# Tuning an antibody against a DUF433 protein

The target was a DUF433 domain-containing protein from the Bacteroidota/Chlorobiota group: MTARQSIQIDPEVLGGTPVFSGTRVAIQTLFDYLETSSLNDFLEGYPSVSREQAETVIELASKLLNTFSTEYEGVA

The starting binder was an antibody Fv, numbered here sequentially along each chain: VH: QVQLQQSGAELMNPGASVKISCKSTGYTFTSYFIEWVKQRPGHGLEWMGEIWPGLGKTNHNEKFKGKAIFTADASSNTAYMELSSLTSEDSAVYYCARDDFSSGYGMAYWGQGTLVTVSA VL: DVLMTQTPLSLPVSLGDQASISCRSSQTPPRFQPDIFFEWYLQKPGQSPKLLIYKVSNRFSGVPDRVSGSGSGTDFTLKISRVEAEDLGVYYCFQILDTTLTFGGGTKLEIK

Modelled complex:
């Protein structure tokens, strides 16, 4: 499942706030949950979001952070 | 201007199927849920389910699984609801409505309703 | 299953009276939901429903100040401070809980 299949940014949906595709659930809500709870708790509270969508978003975030981290490593 | 135009009244025999259309104009059809609502004579409003036309993703009130099928045709900006195995319990006015969730609004735009009458 | 218990079923009033309509949901919203999606609709005979209140307390465009909504958790209220003839009809509450969307049973506001 690609990021495009998992995320929608539409200015007519929550003012352009990124949501999980085909849902009313903001991407930020997942990360708010993960600060104090589990992915399973999030999916139970928001059944409109599939596990695949949520895991794809988490993986994308991890890859982006790793990319930025490796670019700034001062190993010479 | 946002407008939802439904197909006309239907007189049906028991056991038949009927397909109601809801044509949208004045907005980006694929960016909003379309809600389907039933109202029997003398009864209140009952949410049947919804479709996200951009993905064809549907969500049903459990009561109407197996009774109603929701589809959408983005090329004609039209949503459809098909009711099967009609009985007298299906005699009602059926509304479509656009859910303005993105603005925090609810269903601000409704179709005019489609009367389905199932004869005995 | 979510039940929306709307009371009263019928509310006879005189013009100028205050009216109050209650809805109770059997289910609380999920955690971290940024807004509570609870709405009120008015339906007049022969017409489609019209949106009055969205997100608990916000009036939709063209809805007069005498109509107000409030509530939290599972309990929600619609109030009309001074009923006018244009306020008569059937009021419905409506809640969205992710994939569960539910109308209340309706309250008919009518002249005594």
């Amino acid at each position: 499942m690609t990021a495009r299949q998992s995320i929608q940014i539409d200015p007519e949906v929550l003012g352009g706030t990124p949501v999980f595709s085909g849902t009313r659930v903001a991407i930020q809500t997942l990360f708010d949950y993960l600060e104090t709870s589990s992915l399973n708790d999030f999916l139970e509270g928001y059944p409109s979001v599939s596990r695949e969508q949520a895991e794809t978003v988490i993986e994308l975030a991890s890859k982006l952070l790793n990319t930025f981290s490796t670019e700034y490593e001062g190993v010479a | 201007q946002v407008q939802l135009q439904q197909s006309g009244a239907e007189l049906m025999n028991p056991g038949a199927s009927v397909k109601i259309s809801c044509k949208s104009t004045g907005y980006t059809f694929t960016s909003y849920f379309i809600e389907w609502v039933k109202q029997r004579p003398g009864h209140g409003l009952e949410w049947m389910g919804e479709i996200w036309p951009g993905l064809g993703k549907t969500n049903h009130n459990e009561k109407f699984k197996g009774k109603a099928i929701f589809t959408a045709d983005a090329s004609s900006n039209t949503a459809y609801m098909e009711l099967s195995s009609l009985t007298s319990e299906d005699s009602a006015v059926y509304y479509c409505a656009r859910d303005d969730f993105s603005s925090g609004y609810g269903m601000a735009y409704w179709g005019q309703g489609t009367l389905v009458t199932v004869s005995a | 299953d979510v039940l929306m218990t709307q009371t009263p079923l019928s509310l006879p009033v005189s013009l100028g009276d205050q009216a109050s309509i209650s809805c109770r949901s059997s289910q609380t919203p999920p955690r971290f939901q940024p807004d509570i999606f609870f709405e009120w609709y008015l339906q007049k005979p022969g017409q489609s429903p019209k949106l009055l209140i969205y997100k608990v307390s916000n009036r939709f465009s063209g809805v007069p100040d005498r109509v107000s909504g409030s509530g939290s958790g599972t309990d929600f209220t619609l109030k009309i401070s001074r009923v006018e003839a244009e306020d008569l009809g059937v009021y419905y509450c409506f809640q969205i809980l992710d994939t569960t969307l539910t109308f209340g049973g309706g309250t008919k506001l009518e002249i005594k």

The site consisted mostly of loops. The heavy chain met target Q8 to L14 and S21 to R24, with heavy-chain E35, E50 and D99 forming salt bridges to R24. The light chain reached the target helix around D32 and Y33, and the stretch from G45 to S48. Every structure here was predicted, and every outcome was computed from those models rather than measured.

Each mutant was built on the best design so far, the incumbent, and compared with it.

## Heavy-chain S to K at position 31

Lysine replaced heavy-chain S31, which hydrogen-bonded to target D10. The mutant ranked about level with the starting design and was not kept. K31 packed against D10 and formed a salt bridge, perhaps gaining too little to repay the cost of immobilizing a long side chain.

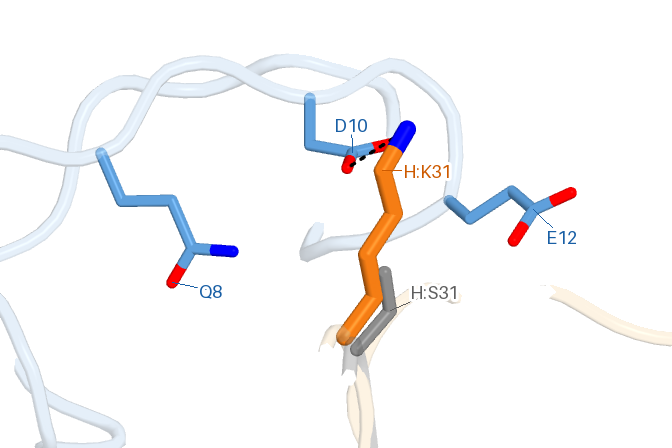
Heavy-chain S to K at position 31 near target Q8, D10 and E12, with the old side chain gray, the new one orange and target residues blue. Throughout, dashed lines are the polar contacts of just the one model drawn; a bond that most other predictions lack is treated as absent in the text.

## Heavy-chain Y to S at position 32, K to G at position 57

These swaps shortened heavy-chain Y32, which touched and hydrogen-bonded to target E12, and K57, which bonded to the backbone of target G22 and S48. The mutant scored far below the incumbent. No reliable binding arrangement emerged, plausibly because the smaller residues could not span those gaps, though either swap could have been responsible.

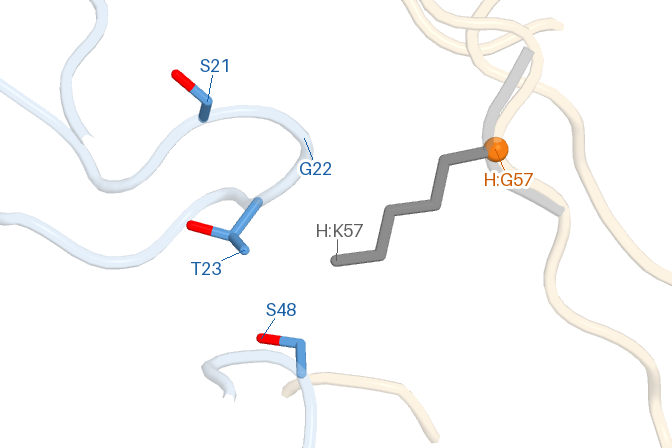
Heavy-chain K to G at position 57, with target G22 and S48.

## Light-chain D to F at position 98

Phenylalanine replaced light-chain D98, which lay against target Y46, P47 and S48 and hydrogen-bonded to the serine's backbone and side chain. The modelled interaction got much weaker, and the antibody's placement became uncertain. A bulky ring cannot supply those bonds, which probably explains the loss.

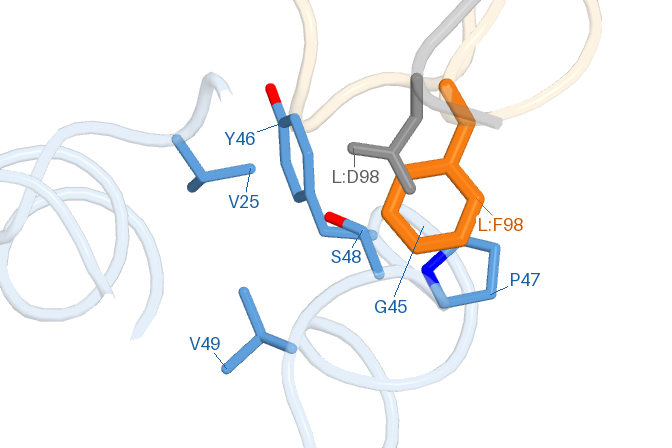
Light-chain D to F at position 98, overlaid on the incumbent's pose beside target Y46, P47 and S48.

## Heavy-chain S to Y at position 102, light-chain I to V at position 96

Heavy-chain S102 touched target V13 and bonded to the E12 backbone, while light-chain I96 rested on target R24. Swapping in tyrosine and valine left the ranking essentially unchanged, so the incumbent stayed. Y102 contacted target V13, L14, T23 and R24, bonding to the L14 and R24 backbones, and V96 still reached R24. The broader contact brought no evident net benefit.

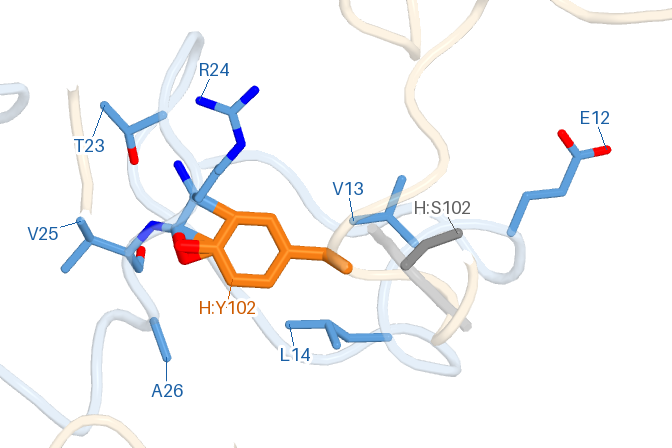
Heavy-chain S to Y at position 102 among target V13, L14, T23 and R24.

## Light-chain R to A at position 31, F to N at position 32

Light-chain R31 touched target Y33 and hydrogen-bonded to S37 and, through its backbone, Y46. Neighbouring F32 covered target D32 and Y33. With alanine and asparagine in their places, the mutant ranked worse and could not be positioned reliably. Reduced packing against the helix was a likely cause.

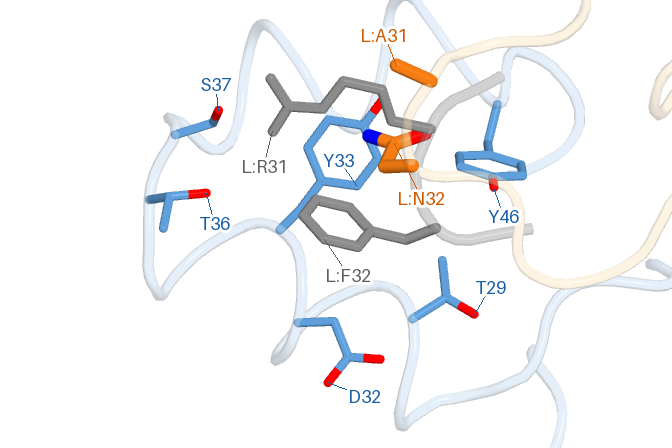
Light-chain R to A at position 31 and F to N at position 32, overlaid on the incumbent's pose near target D32, Y33 and S37.

## Heavy-chain W to F at position 52, light-chain T to S at position 100

Heavy-chain W52 sat against target Q8 and G22, whereas light-chain T100 had no consistent target contact. With phenylalanine and serine there, the modelled interaction got stronger, and both swaps were carried forward. F52 touched only G22, S100 stayed uninvolved, and heavy-chain Y32 stopped packing against target E12. These contacts did not explain the gain.

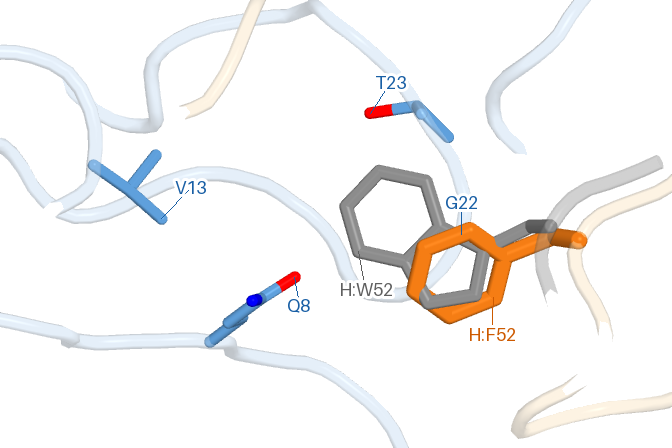
Heavy-chain W to F at position 52 beside target Q8 and G22.

## Heavy-chain L to Q at position 55, light-chain F to H at position 32

Glutamine replaced heavy-chain L55, which touched target S21. Histidine replaced light-chain F32, which covered target D32 and Y33 and now bonded through its backbone to T29. The mutant scored below the new incumbent. Q55 added a hydrogen bond to S21, and H32 kept the packing but not the T29 bond. Heavy-chain K57 also lost its bond to target G22. Such losses may have outweighed contacts gained at target E12.

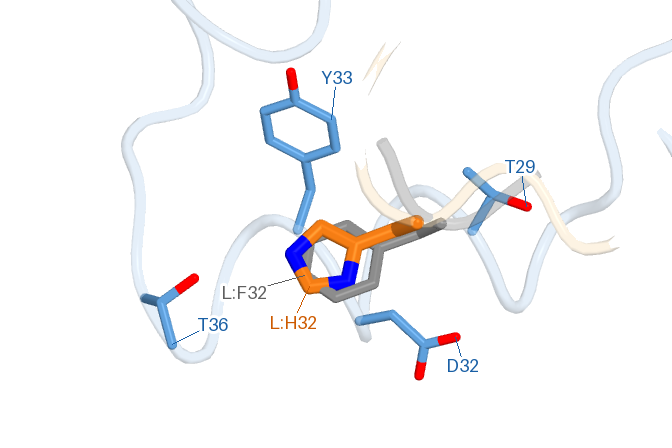
Light-chain F to H at position 32, facing target T29, D32 and Y33.

## Heavy-chain S to G at position 102, light-chain F to H at position 32

The same histidine swap was paired with glycine in place of heavy-chain S102, which touched target V13 and shared a backbone bond with L14. This combination ranked worse. G102 kept only the backbone bond, H32 touched only target Y33, and light-chain R31 moved its backbone bond from target Y46 to Y33. Histidine may be too polar here, although it was never tested alone.

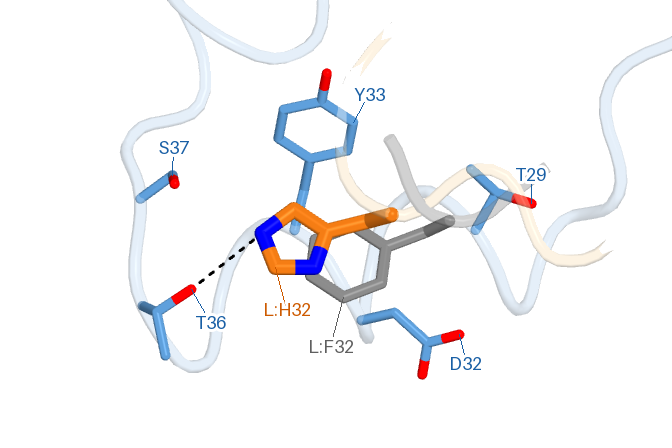
Light-chain F to H at position 32 near target D32, Y33 and S37.

## Heavy-chain F to W at position 101, light-chain D to Y at position 98

Larger aromatics replaced heavy-chain F101, which leaned on target L14 and R24, and light-chain D98, the partner of target S48. The modelled interaction became far weaker, with no dependable pose. The earlier phenylalanine result pointed to position 98, though the tryptophan may have contributed.

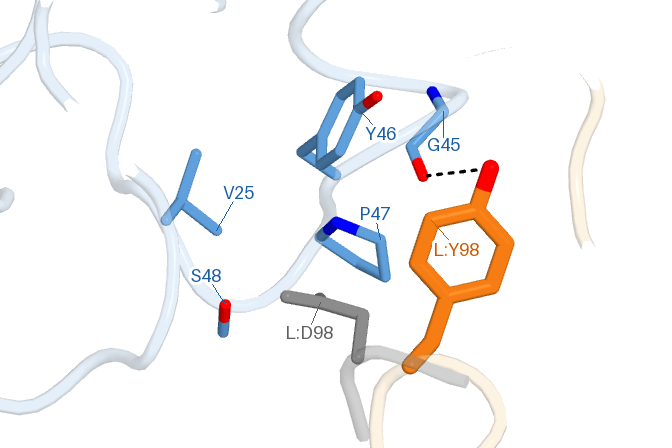
Light-chain D to Y at position 98 beside target Y46, P47 and S48.

## Light-chain I to T at position 96, D to K at position 98

Threonine replaced light-chain I96 beside target R24, and lysine reversed the charge of D98 beside target S48. The mutant ranked far worse, and its binding geometry was unresolved. Lysine cannot accept hydrogen bonds as aspartate does, a likely problem, although the threonine's share was unknown.

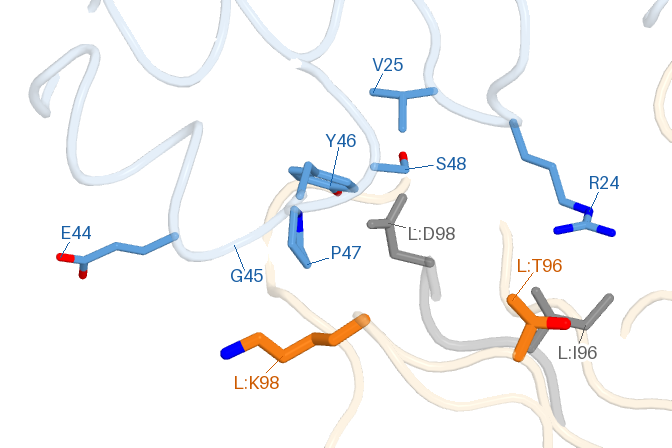
Light-chain I to T at position 96 and D to K at position 98, overlaid on the incumbent's pose near target R24 and S48.

## Heavy-chain F to P at position 101, S to Y at position 102

Heavy-chain F101 contacted target L14 and R24, and S102 met V13 and the L14 backbone. Replacing them with proline and tyrosine gave a mutant that scored above the incumbent and succeeded it.

P101 retained the R24 contact, while Y102 settled against target Q8, I9, D10, P11 and V19. Heavy-chain S31 gained contacts with target Q8 and P11, and Y32 bonded to D10. The same tyrosine had lain elsewhere in the earlier, neutral mutant, so proline may have redirected it by constraining the loop. Those mutants also differed at other positions.

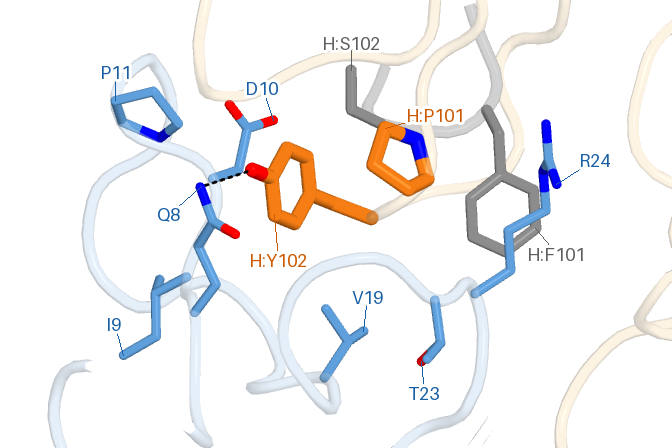
Heavy-chain F to P at position 101 and S to Y at position 102, with target Q8 to P11, V19 and R24.

## Light-chain R to P at position 31

Proline replaced light-chain R31, which touched target Y33 and bonded through its backbone to Y46. The mutant ranked about the same and was set aside. P31 preserved both contacts, though light-chain Q33 lost its bond to target Y46. Arginine's charge appeared dispensable here.

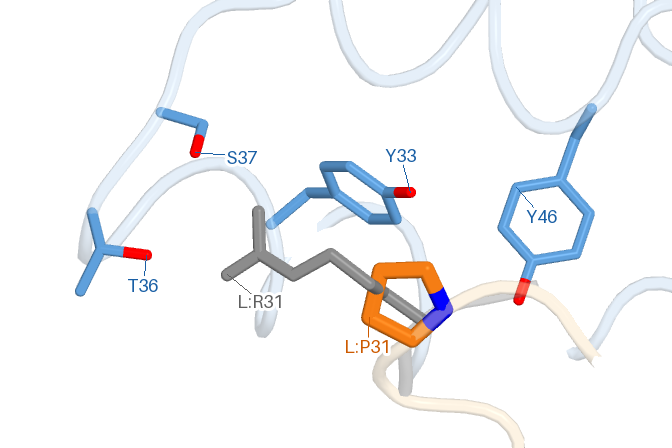
Light-chain R to P at position 31 near target Y33 and Y46.

## Heavy-chain Y to T at position 32, F to N at position 52

Small polar residues replaced heavy-chain Y32, which engaged target D10, P11 and E12, and F52, which now touched Q8 and G22. The modelled interaction weakened. T32 made no lasting contact, N52 only grazed G22, and heavy-chain S31, K57 and Y102 also lost contacts. One or both rings probably helped seat the surrounding loops.

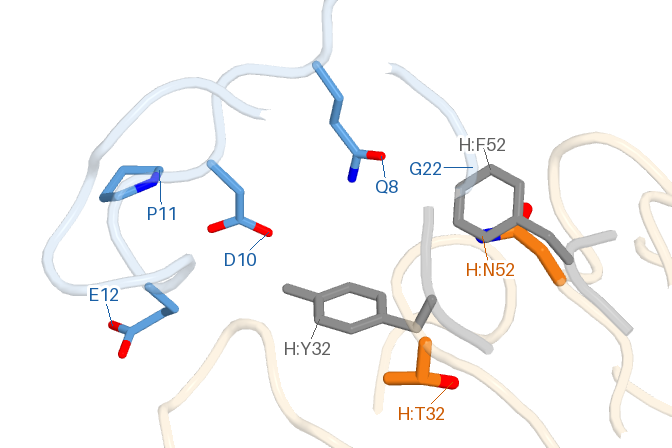
Heavy-chain Y to T at position 32 and F to N at position 52, with target Q8, D10, E12 and G22.

## Heavy-chain G to N at position 26

Asparagine replaced heavy-chain G26, which only brushed target E12. The ranking held steady, and the incumbent remained. N26 found no regular partner, as might be expected at the interface's edge.

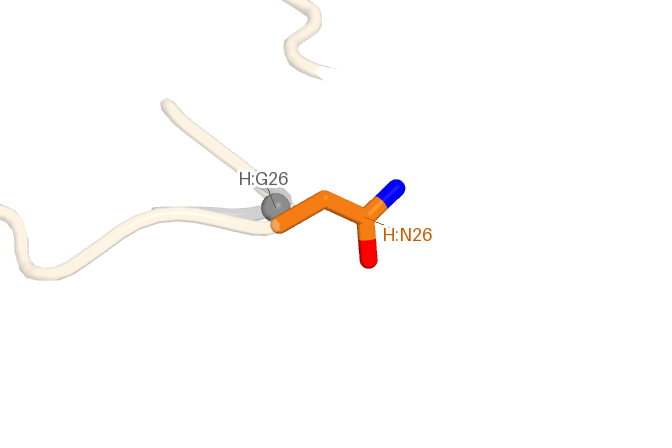
Heavy-chain G to N at position 26, with no target residue near enough to draw.

## Light-chain F to I at position 32

Isoleucine replaced light-chain F32, whose ring lay over target D32 and Y33. The mutant ranked better and became the incumbent.

I32 kept that packing, and its backbone hydrogen-bonded to target Y33 and Y46. Light-chain P30 and P34 gained contacts with target G45 and T29, respectively, while light-chain R31 and Q33 gave up their Y46 bonds. A smaller, still hydrophobic side chain apparently let the loop settle more favorably against the helix.

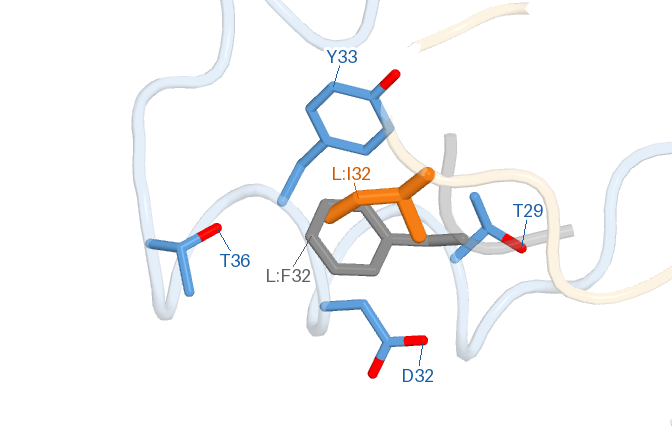
Light-chain F to I at position 32 against target T29, D32 and Y33.

## Heavy-chain T to V at position 58, D to N at position 100

Heavy-chain T58 had no stable target contact, while D100 sat near the similarly negative target D10. With valine and asparagine, the mutant scored about level and was not adopted. V58 remained unengaged, N100 hydrogen-bonded to D10, and heavy-chain Y32 gained packing there. The apparent charge repulsion may have cost little.

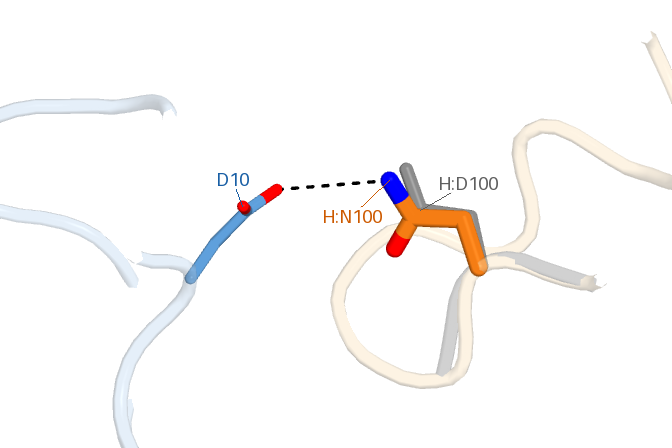
Heavy-chain D to N at position 100 beside target D10.

## Heavy-chain Y to M at position 27, light-chain T to I at position 99

Methionine replaced heavy-chain Y27, which skimmed target E12, and isoleucine replaced light-chain T99, which touched target S48. The modelled interaction was about as strong as before, so neither swap was kept. M27 stayed marginal, I99 also reached target P47, and the heavy-chain T28 backbone bonded to E12. These additions were perhaps too peripheral to matter.

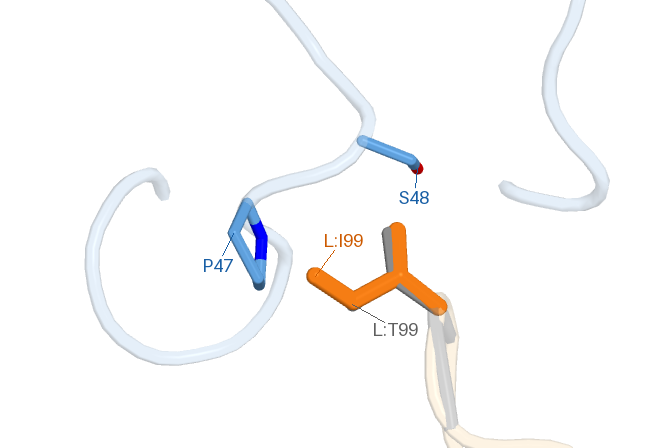
Light-chain T to I at position 99 beside target P47 and S48.

## The final design

The last incumbent was the best overall and ranked far better than the start: VH: QVQLQQSGAELMNPGASVKISCKSTGYTFTSYFIEWVKQRPGHGLEWMGEIFPGLGKTNHNEKFKGKAIFTADASSNTAYMELSSLTSEDSAVYYCARDDPYSGYGMAYWGQGTLVTVSA VL: DVLMTQTPLSLPVSLGDQASISCRSSQTPPRIQPDIFFEWYLQKPGQSPKLLIYKVSNRFSGVPDRVSGSGSGTDFTLKISRVEAEDLGVYYCFQILDTSLTFGGGTKLEIK

It carried heavy-chain W to F at position 52, F to P at position 101 and S to Y at position 102, plus light-chain F to I at position 32 and T to S at position 100.

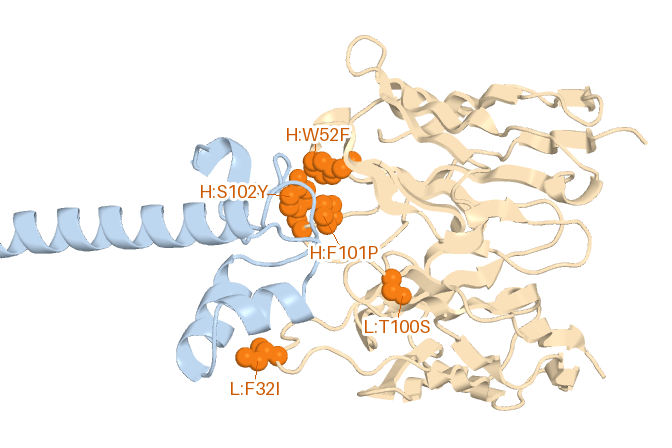
The final complex, with the target pale blue, the binder pale orange and side chains changed from the start as orange spheres.

## What this target wants

The predictions favored a short hydrogen-bond acceptor, aspartate, at light-chain position 98 facing target S48. At light-chain position 32, they preferred hydrophobic isoleucine against the target helix. On the heavy chain, they favored P101 and Y102 as a pair, with the tyrosine covering target Q8 to P11. They also supported keeping aromatics at heavy-chain positions 32 and 52 and lysine at 57, though these were never tested singly. Acidic heavy-chain E35, E50 and D99 still surrounded target R24 at the end, but were never varied.

The clearest thing to avoid was an aromatic or positive residue at light-chain position 98. Mutants with polar residues at light-chain position 32, or small ones at heavy-chain position 32, also ranked worse, always alongside another swap. Extra contacts at the rim offered little predicted benefit.